Client: Which surface does this 74-residue minibinder cover? The target is UPF0235 protein D0544_06610 from Oceanospirillales, possibly just one domain of it.

Target sequence: MDQPLPFAWQDNRLILSLLLQPKASANRFCDLKEGRIKVQIKAPPVDGKANSELITFLAKQFRTPKGAVFLISGESSRRKRVAIESPKCLPEPLLRLGLAAPE

Starting binder: MSEFEELAAEVLRYLKENGLSKERAEFVFIAKNYPKLKEDPDSTEEDREAFVRNFRRMFESMKRRYEEAKRAAQ

Modelled complex:
């Protein structure tokens, strides 16, 4: 029985299930953990700084405006769901984790 | 009212009038991202314009699917 990946497409919208690690030394995608994409974020987990840094990081990685990156759930939680509307590219670390273009 | 405020009001009214309470709660949560984007000193006008465009796109996509499902059930 296959486990679902932490990726889903709704038309051209990519939904990601993330596990955030704030206060890291760099912004980066990491391995899967607890069925989620672990993401290291430089910012501390206070006053929305980690959320803002995450949005900026994802926008850069997918080559989209910040306005194409939406936090869907997990505003105050390490377990976050994010939507990316019409990403321009798919980052290599996520391709290695099994992300593919929509069919 | 601003362009986004007008759009959000239209979206939430449609969802309320059609009894789509789960979807309404989701769009309220998504709409809360807009003031945060406006307050971000690093955000650009393009970032804010893209937010409005993509918020509208998300609503229109949901609306299309709802209307199609409603028609098919008649």
């Amino acid at each position: 029985m296959d486990q679902p990946l932490p990726f889903a497409w709704q038309d051209n919208r990519l939904i990601l299930s993330l596990l955030l690690q704030p206060k890291a030394s760099a912004n980066r995608f990491c391995d899967l953990k607890e069925g989620r994409i672990k993401v290291q974020i430089k910012a501390p987990p206070v006053d929305g700084k980690a959320n803002s840094e995450l949005i900026t990081f994802l926008a850069k990685q997918f080559r989209t405006p910040k306005g194409a990156v939406f936090l869907i759930s997990g505003e105050s939680s390490r377990r976050k769901r994010v939507a990316i509307e019409s990403p321009k590219c798919l980052p290599e670390p996520l391709l290695r984790l099994g992300l593919a273009a929509p069919e | 009212m601003s362009e986004f405020e007008e759009l959000a009001a239209e979206v939430l009214r449609y969802l309320k009038e059609n009894g789509l309470s789960k979807e309404r709660a989701e769009f309220v949560f998504i709409a809360k991202n807009y003031p945060k984007l406006k307050e971000d000193p690093d955000s650009t006008e393009e970032d804010r314009e893209a937010f409005v465009r993509n918020f509208r796109r998300m609503f229109e996509s949901m609306k299309r699917r709802y209307e199609e499902a409603k028609r098919a059930a008649q």

Consultant: The binder's second and third helices and their connecting loop cover the target's strand from V69 to S73, the short helix before it carrying K66 and G67, and nearby charged residues including R13, E75 and E85. All structures and binding changes here come from computational prediction, not measurement.

Client: The starting design is our running best. I claim that swapping its L to E at position 37 and F to E at position 51 makes a better binder. Agree or disagree?

Consultant: Disagree; predicted binding is worse. Binder L37, in helix 2, rests against target K66, while F51, in helix 3, covers target G67 and F70. The variant cannot be placed reliably. Putting charges where greasy side chains meet the target is probably costly, though either swap could be responsible.

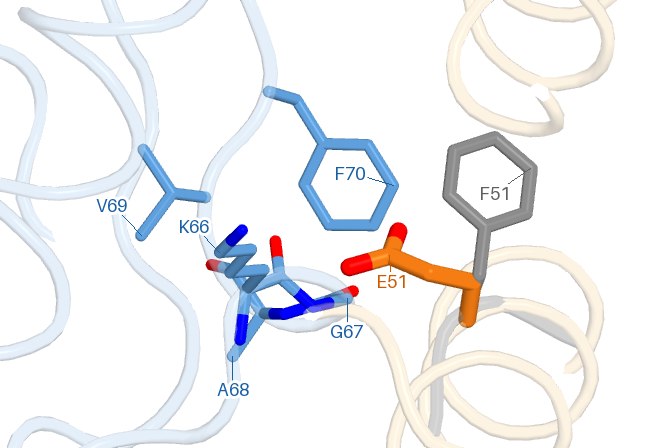
F to E at position 51, laid onto the earlier design's pose, with the old side chain gray, the new one orange and target K66 through F70 blue. Here and below, any dashes link polar atoms that lie close in one sampled model; a bond that most other predictions lack is treated as absent in the text.

Client: Does D to E at position 42, with N to Y at position 54, give better affinity?

Consultant: No, poorer predicted affinity. The binder's loop residue D42 only grazes target K66. Its N54, in helix 3, hydrogen-bonds to the backbone of target G67 and lies against F70 and E85. Tyrosine may be too large to reproduce that fit, but the new arrangement is uncertain and the swaps come together.

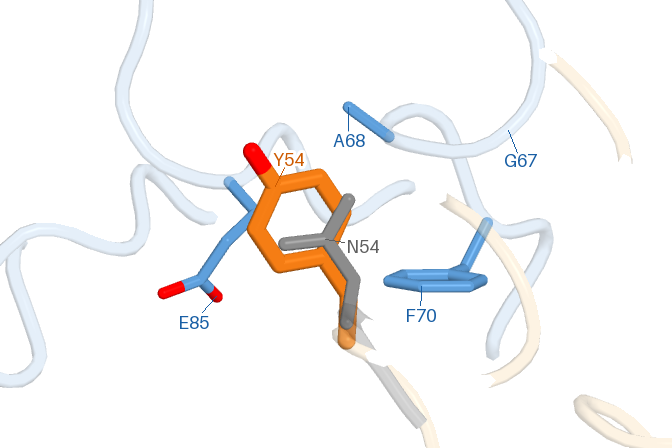
N to Y at position 54, with target G67, A68, F70 and E85.

Client: Does N to K at position 54, alone, reduce binding?

Consultant: Yes, the prediction is that it does, and no dependable pose emerges. Although target E85 offers lysine an opposite charge, I infer that the short amide's reach to the G67 backbone matters more. That would also fit the tyrosine result.

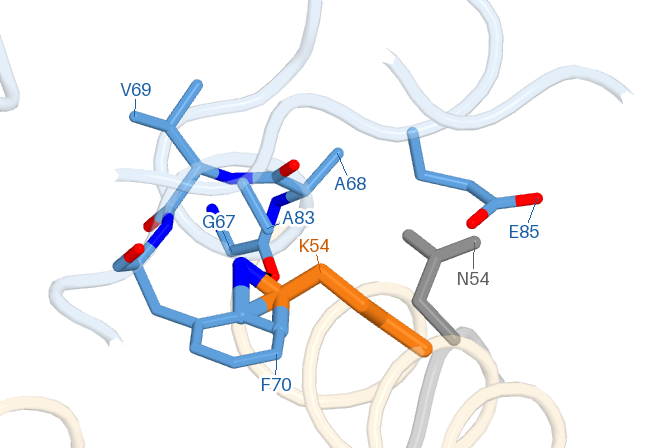
N to K at position 54, with target G67 through F70, A83 and E85.

Client: Is D to P at position 40 something I'd regret ordering?

Consultant: Probably; modelled binding gets worse. D40, in the binder's loop, forms a salt bridge with target K66. Proline has no charge to offer and restricts the backbone. Either could explain why this variant has no clear placement.

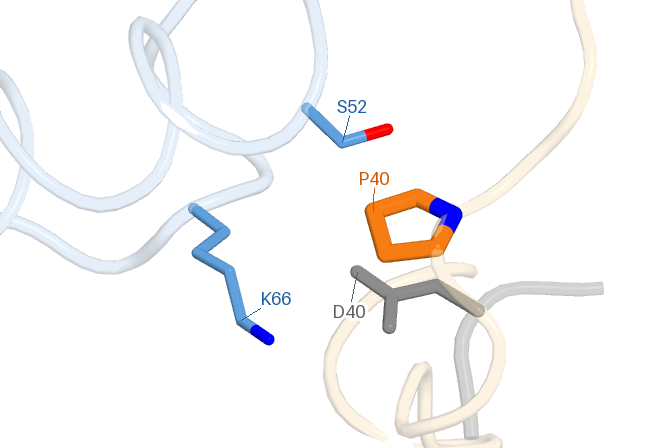
D to P at position 40, with target S52 and K66.

Client: Tell me whether S to V at position 43 raises, lowers or preserves binding.

Consultant: It lowers predicted binding. The binder's S43 only brushes target K66, and the variant's position is unresolved, so contacts don't explain this. Perhaps a branched, nonpolar side chain disturbs the loop it sits in.

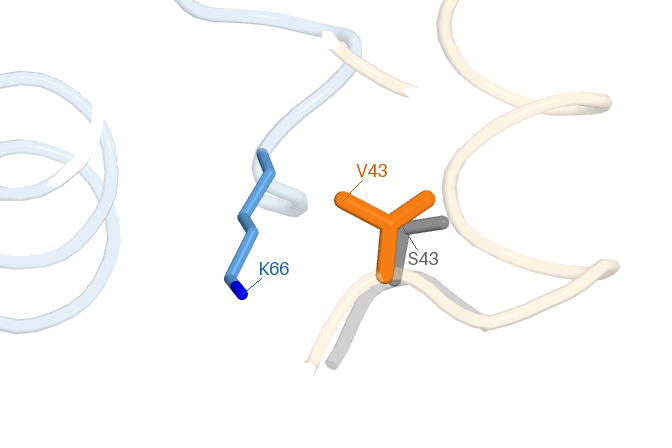
S to V at position 43, with target K66.

Client: My claim for this step is that D to S at position 47 beats the running best. Agree?

Consultant: Disagree; it is expected to bind worse. D47, in the binder's helix 3, sits against target K66 and hydrogen-bonds to its backbone. Serine is shorter and uncharged, so it may not sustain that bond. The complex is too uncertain to show what replaces it.

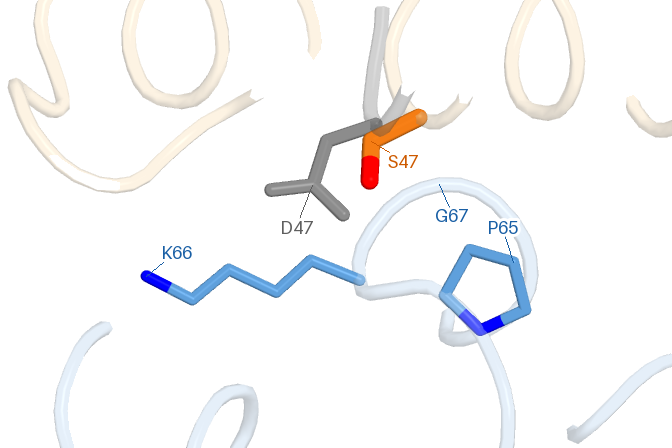
D to S at position 47, with target P65, K66 and G67.

Client: Does N to V at position 33, with D to Y at position 42, improve affinity?

Consultant: No, computed affinity is poorer. Binder N33, in helix 2, has only a marginal contact with target L71, as loop residue D42 does with K66. Both swaps bring in more hydrophobic side chains, but with no reliable pose, the contacts leave the loss unexplained.

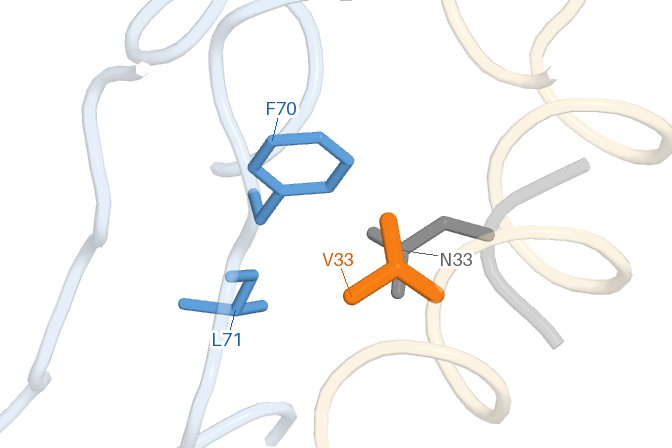
N to V at position 33, with target F70 and L71.

Client: Does F to K at position 29, with A to K at position 50, reduce binding?

Consultant: Yes, it reduces predicted binding, and the placement becomes doubtful. Binder F29, in helix 2, lies across target L71, I72, S73 and E75. Binder A50, in helix 3, nestles against target P65 and G67. Long, charged lysines plausibly suit neither spot, though I can't separate their effects.

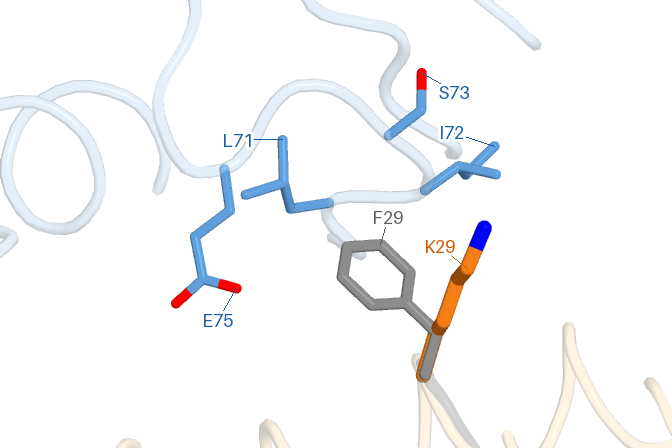
F to K at position 29, laid onto the earlier design's pose, with target L71, I72, S73 and E75.

Client: Would I regret ordering A to L at position 50 with M to A at position 58?

Consultant: Probably; predicted binding drops, with no settled pose. Leucine adds bulk beside target P65 and G67. Farther along binder helix 3, alanine removes most of a side chain that leans on target R13 and F70. Crowding, a gap, or both could be responsible.

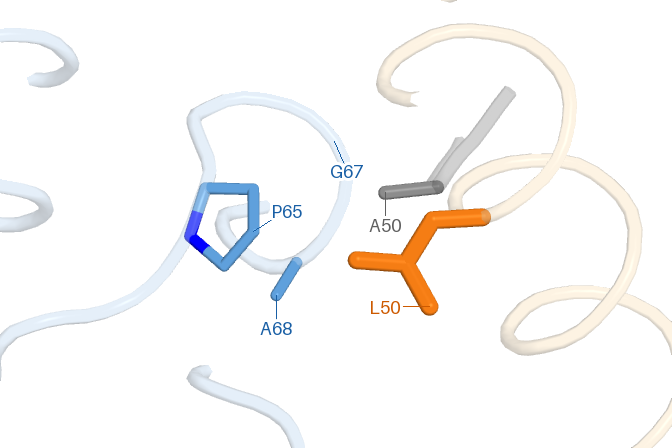
A to L at position 50, with target P65, G67 and A68.

Client: Does K to H at position 36 raise, lower or preserve binding?

Consultant: It roughly preserves it in the prediction. K36, in the binder's helix 2, forms a salt bridge with target E75, whereas histidine makes no lasting contact. That bridge therefore seems dispensable. The starting design remains the running best.

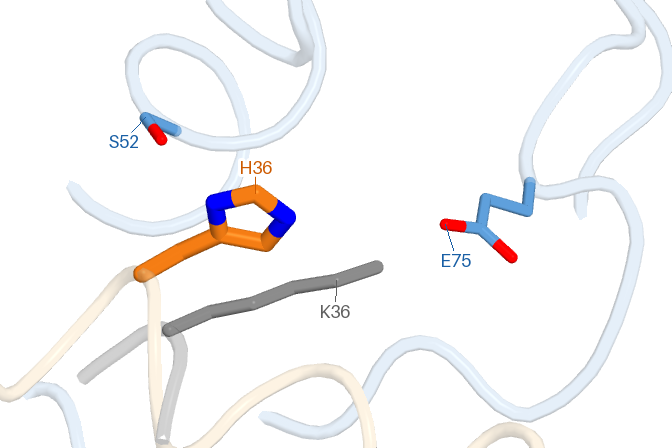
K to H at position 36, with target S52 and E75.

Client: I claim that D to P at position 42, with R to Y at position 57, makes a better binder. Agree?

Consultant: Disagree; modelled binding is worse. Binder D42 grazes target K66, and R57, in helix 3, grazes target R13 and E85. Such faint contacts explain little, and the variant has no trustworthy placement. Every step changing D42 so far fares worse, but always with another swap present.

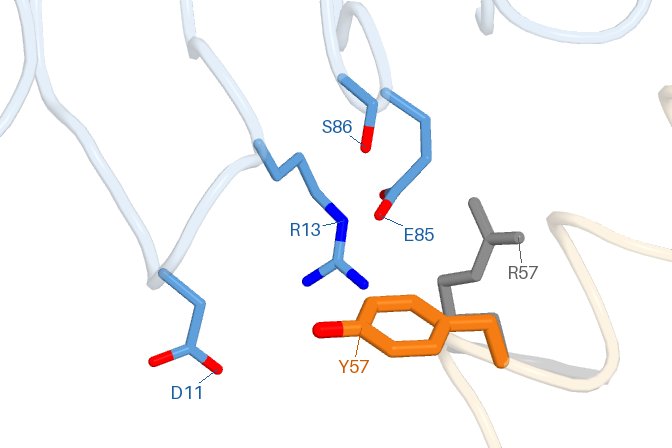
R to Y at position 57, laid onto the earlier design's pose, with target D11, R13, E85 and S86.

Client: Does F to L at position 29 give better affinity than the running best has?

Consultant: Yes, far better predicted affinity. Leucine meets the same target residues as phenylalanine: L71, I72, S73 and E75. Meanwhile, binder K32 takes over the salt bridge to E75 from K36. I infer that a smaller side chain, still nonpolar, lets helix 2 settle more comfortably against the strand. This variant becomes the running best, so later steps carry L29.

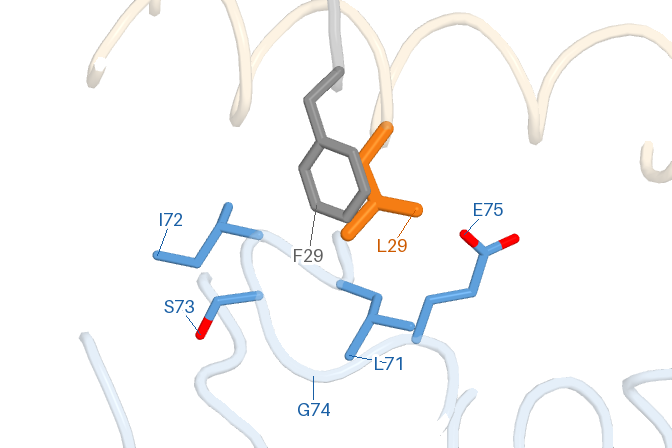
F to L at position 29, with target L71 through E75.

Client: Does N to A at position 33, with S to N at position 61, reduce binding?

Consultant: No, predicted binding holds. Binder N33 now just brushes target I55, while S61, in helix 3, brushes target D11 and R13. Neither replacement keeps a consistent contact, and binder M58 trades target R13 for E85. The original side chains seem to contribute little. Neither swap is kept.

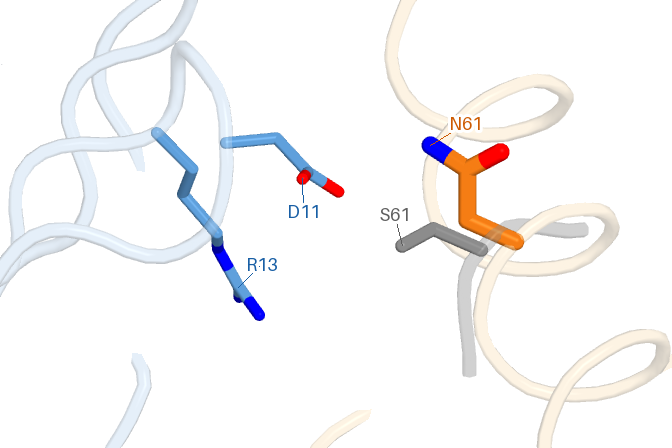
S to N at position 61, with target D11 and R13.

Client: Is D to R at position 40 an order I'd regret?

Consultant: Very probably; predicted binding gets far worse, and the pose becomes unreliable. Arginine puts a positive charge where the binder's loop pairs with the positive K66 of the target. Taken with the proline result, this suggests that the negative charge here matters.

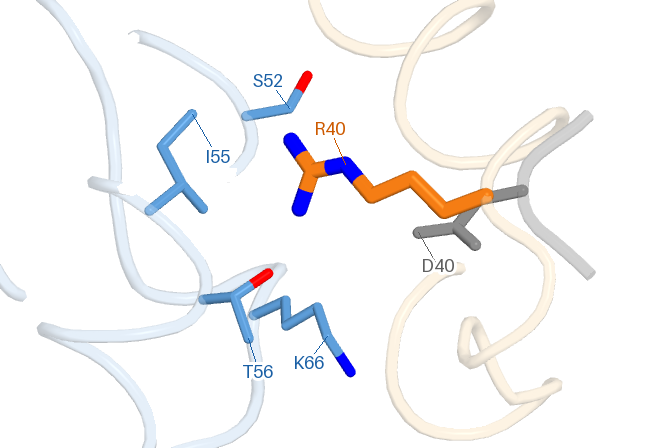
D to R at position 40, with target S52, I55, T56 and K66.

Client: Say whether A to H at position 50 raises, lowers or preserves binding.

Consultant: It lowers computed binding sharply, leaving no convincing placement. Alanine fits against target P65 and G67, and because glycine has no side chain, the binder can come close to the backbone there. A ring probably won't fit. The earlier lysine and leucine variants agree with a size limit, but only this step isolates the position.

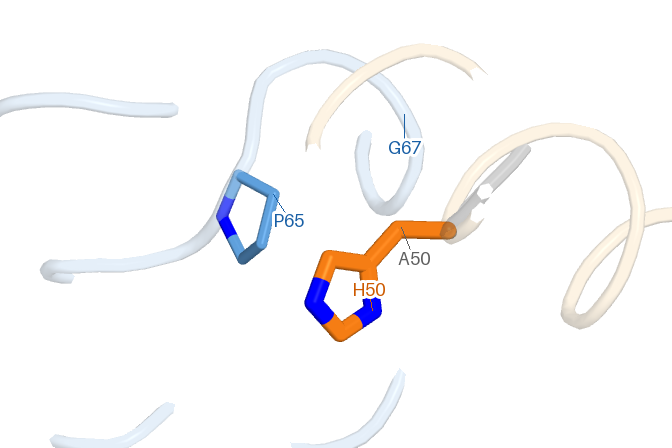
A to H at position 50, with target P65 and G67.

Client: I claim that N to Q at position 33, with M to L at position 58, beats the running best. Agree?

Consultant: Agree, it is predicted to bind better. Where binder N33 skims target I55, the longer glutamine lies against target L71 and hydrogen-bonds to its backbone. Leucine at 58 keeps methionine's contacts with target R13 and F70. The new bond is an appealing explanation, since an exposed strand offers backbone partners to an amide, but neither swap is tested alone. Both enter the running best.

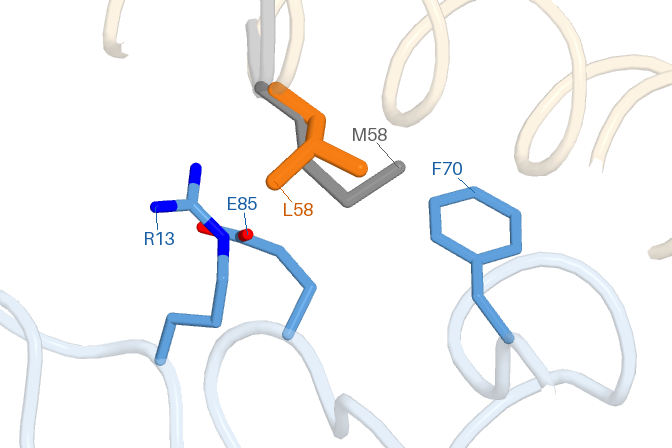
M to L at position 58, with target R13, F70 and E85.

Client: Does P to G at position 41, with R to I at position 48, improve affinity?

Consultant: No, expected affinity is about equal. Neither binder position, 41 in the loop or 48 in helix 3, holds a contact with the target before or after. Elsewhere, binder Q33 gains a hydrogen bond to the backbone of target V69 and a contact with F70, and binder S43 hydrogen-bonds to target K66. Extra contacts evidently need not bring a predicted gain. These swaps are left out.

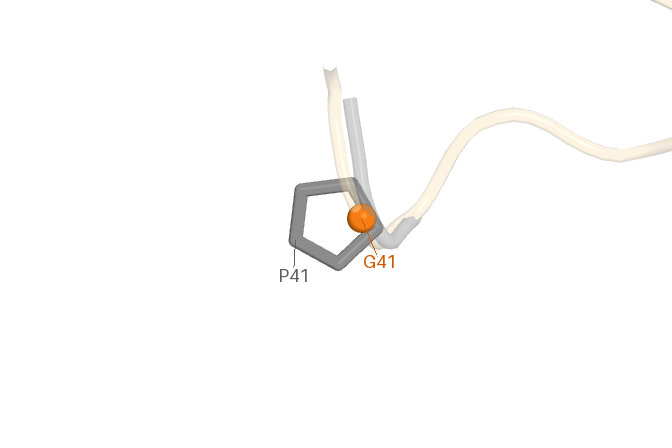
P to G at position 41, with no target residue close enough to be drawn.

Client: Which design comes out best overall?

Consultant: The one with F to L at position 29, N to Q at position 33 and M to L at position 58. It is predicted to bind far better than the start, with a confidently modelled interface.

Final binder: MSEFEELAAEVLRYLKENGLSKERAEFVLIAKQYPKLKEDPDSTEEDREAFVRNFRRLFESMKRRYEEAKRAAQ

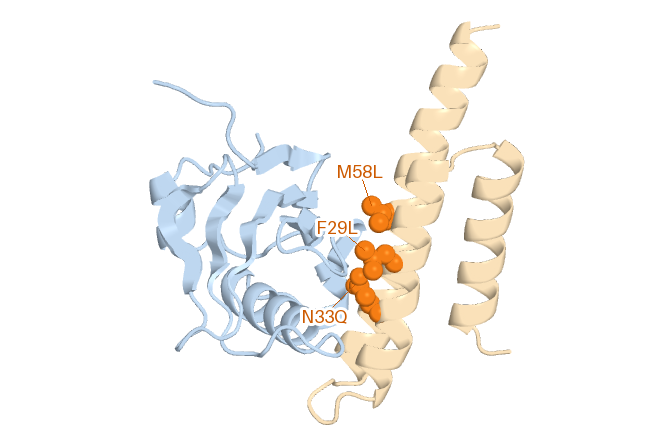
The whole final complex, with the target pale blue, the binder pale orange and side chains that differ from the start as orange spheres.

Client: So what does this target want from a binder?

Consultant: Along the target's strand, the predictions favor nonpolar cover, with leucine preferred to phenylalanine at binder position 29. Binder I30, F51 and L58 gather around target F70, and Q33 reaches the L71 backbone, although the benefit of Q33 and L58 is established only as a pair.

Around target K66 and G67, they favor an acidic D40 for the salt bridge, D47 and N54 for backbone hydrogen bonds, and a small A50. At the edges, binder K32 pairs with target E75 and E26 with target R81, though neither is tested by a swap.

The predictions argue against a positive charge or proline at binder position 40, bulk at 50, serine at 47, lysine at 54, valine at 43, and glutamates at 37 and 51 together. Position 36 appears more forgiving, as do 41, 48 and 61 in the combinations tried.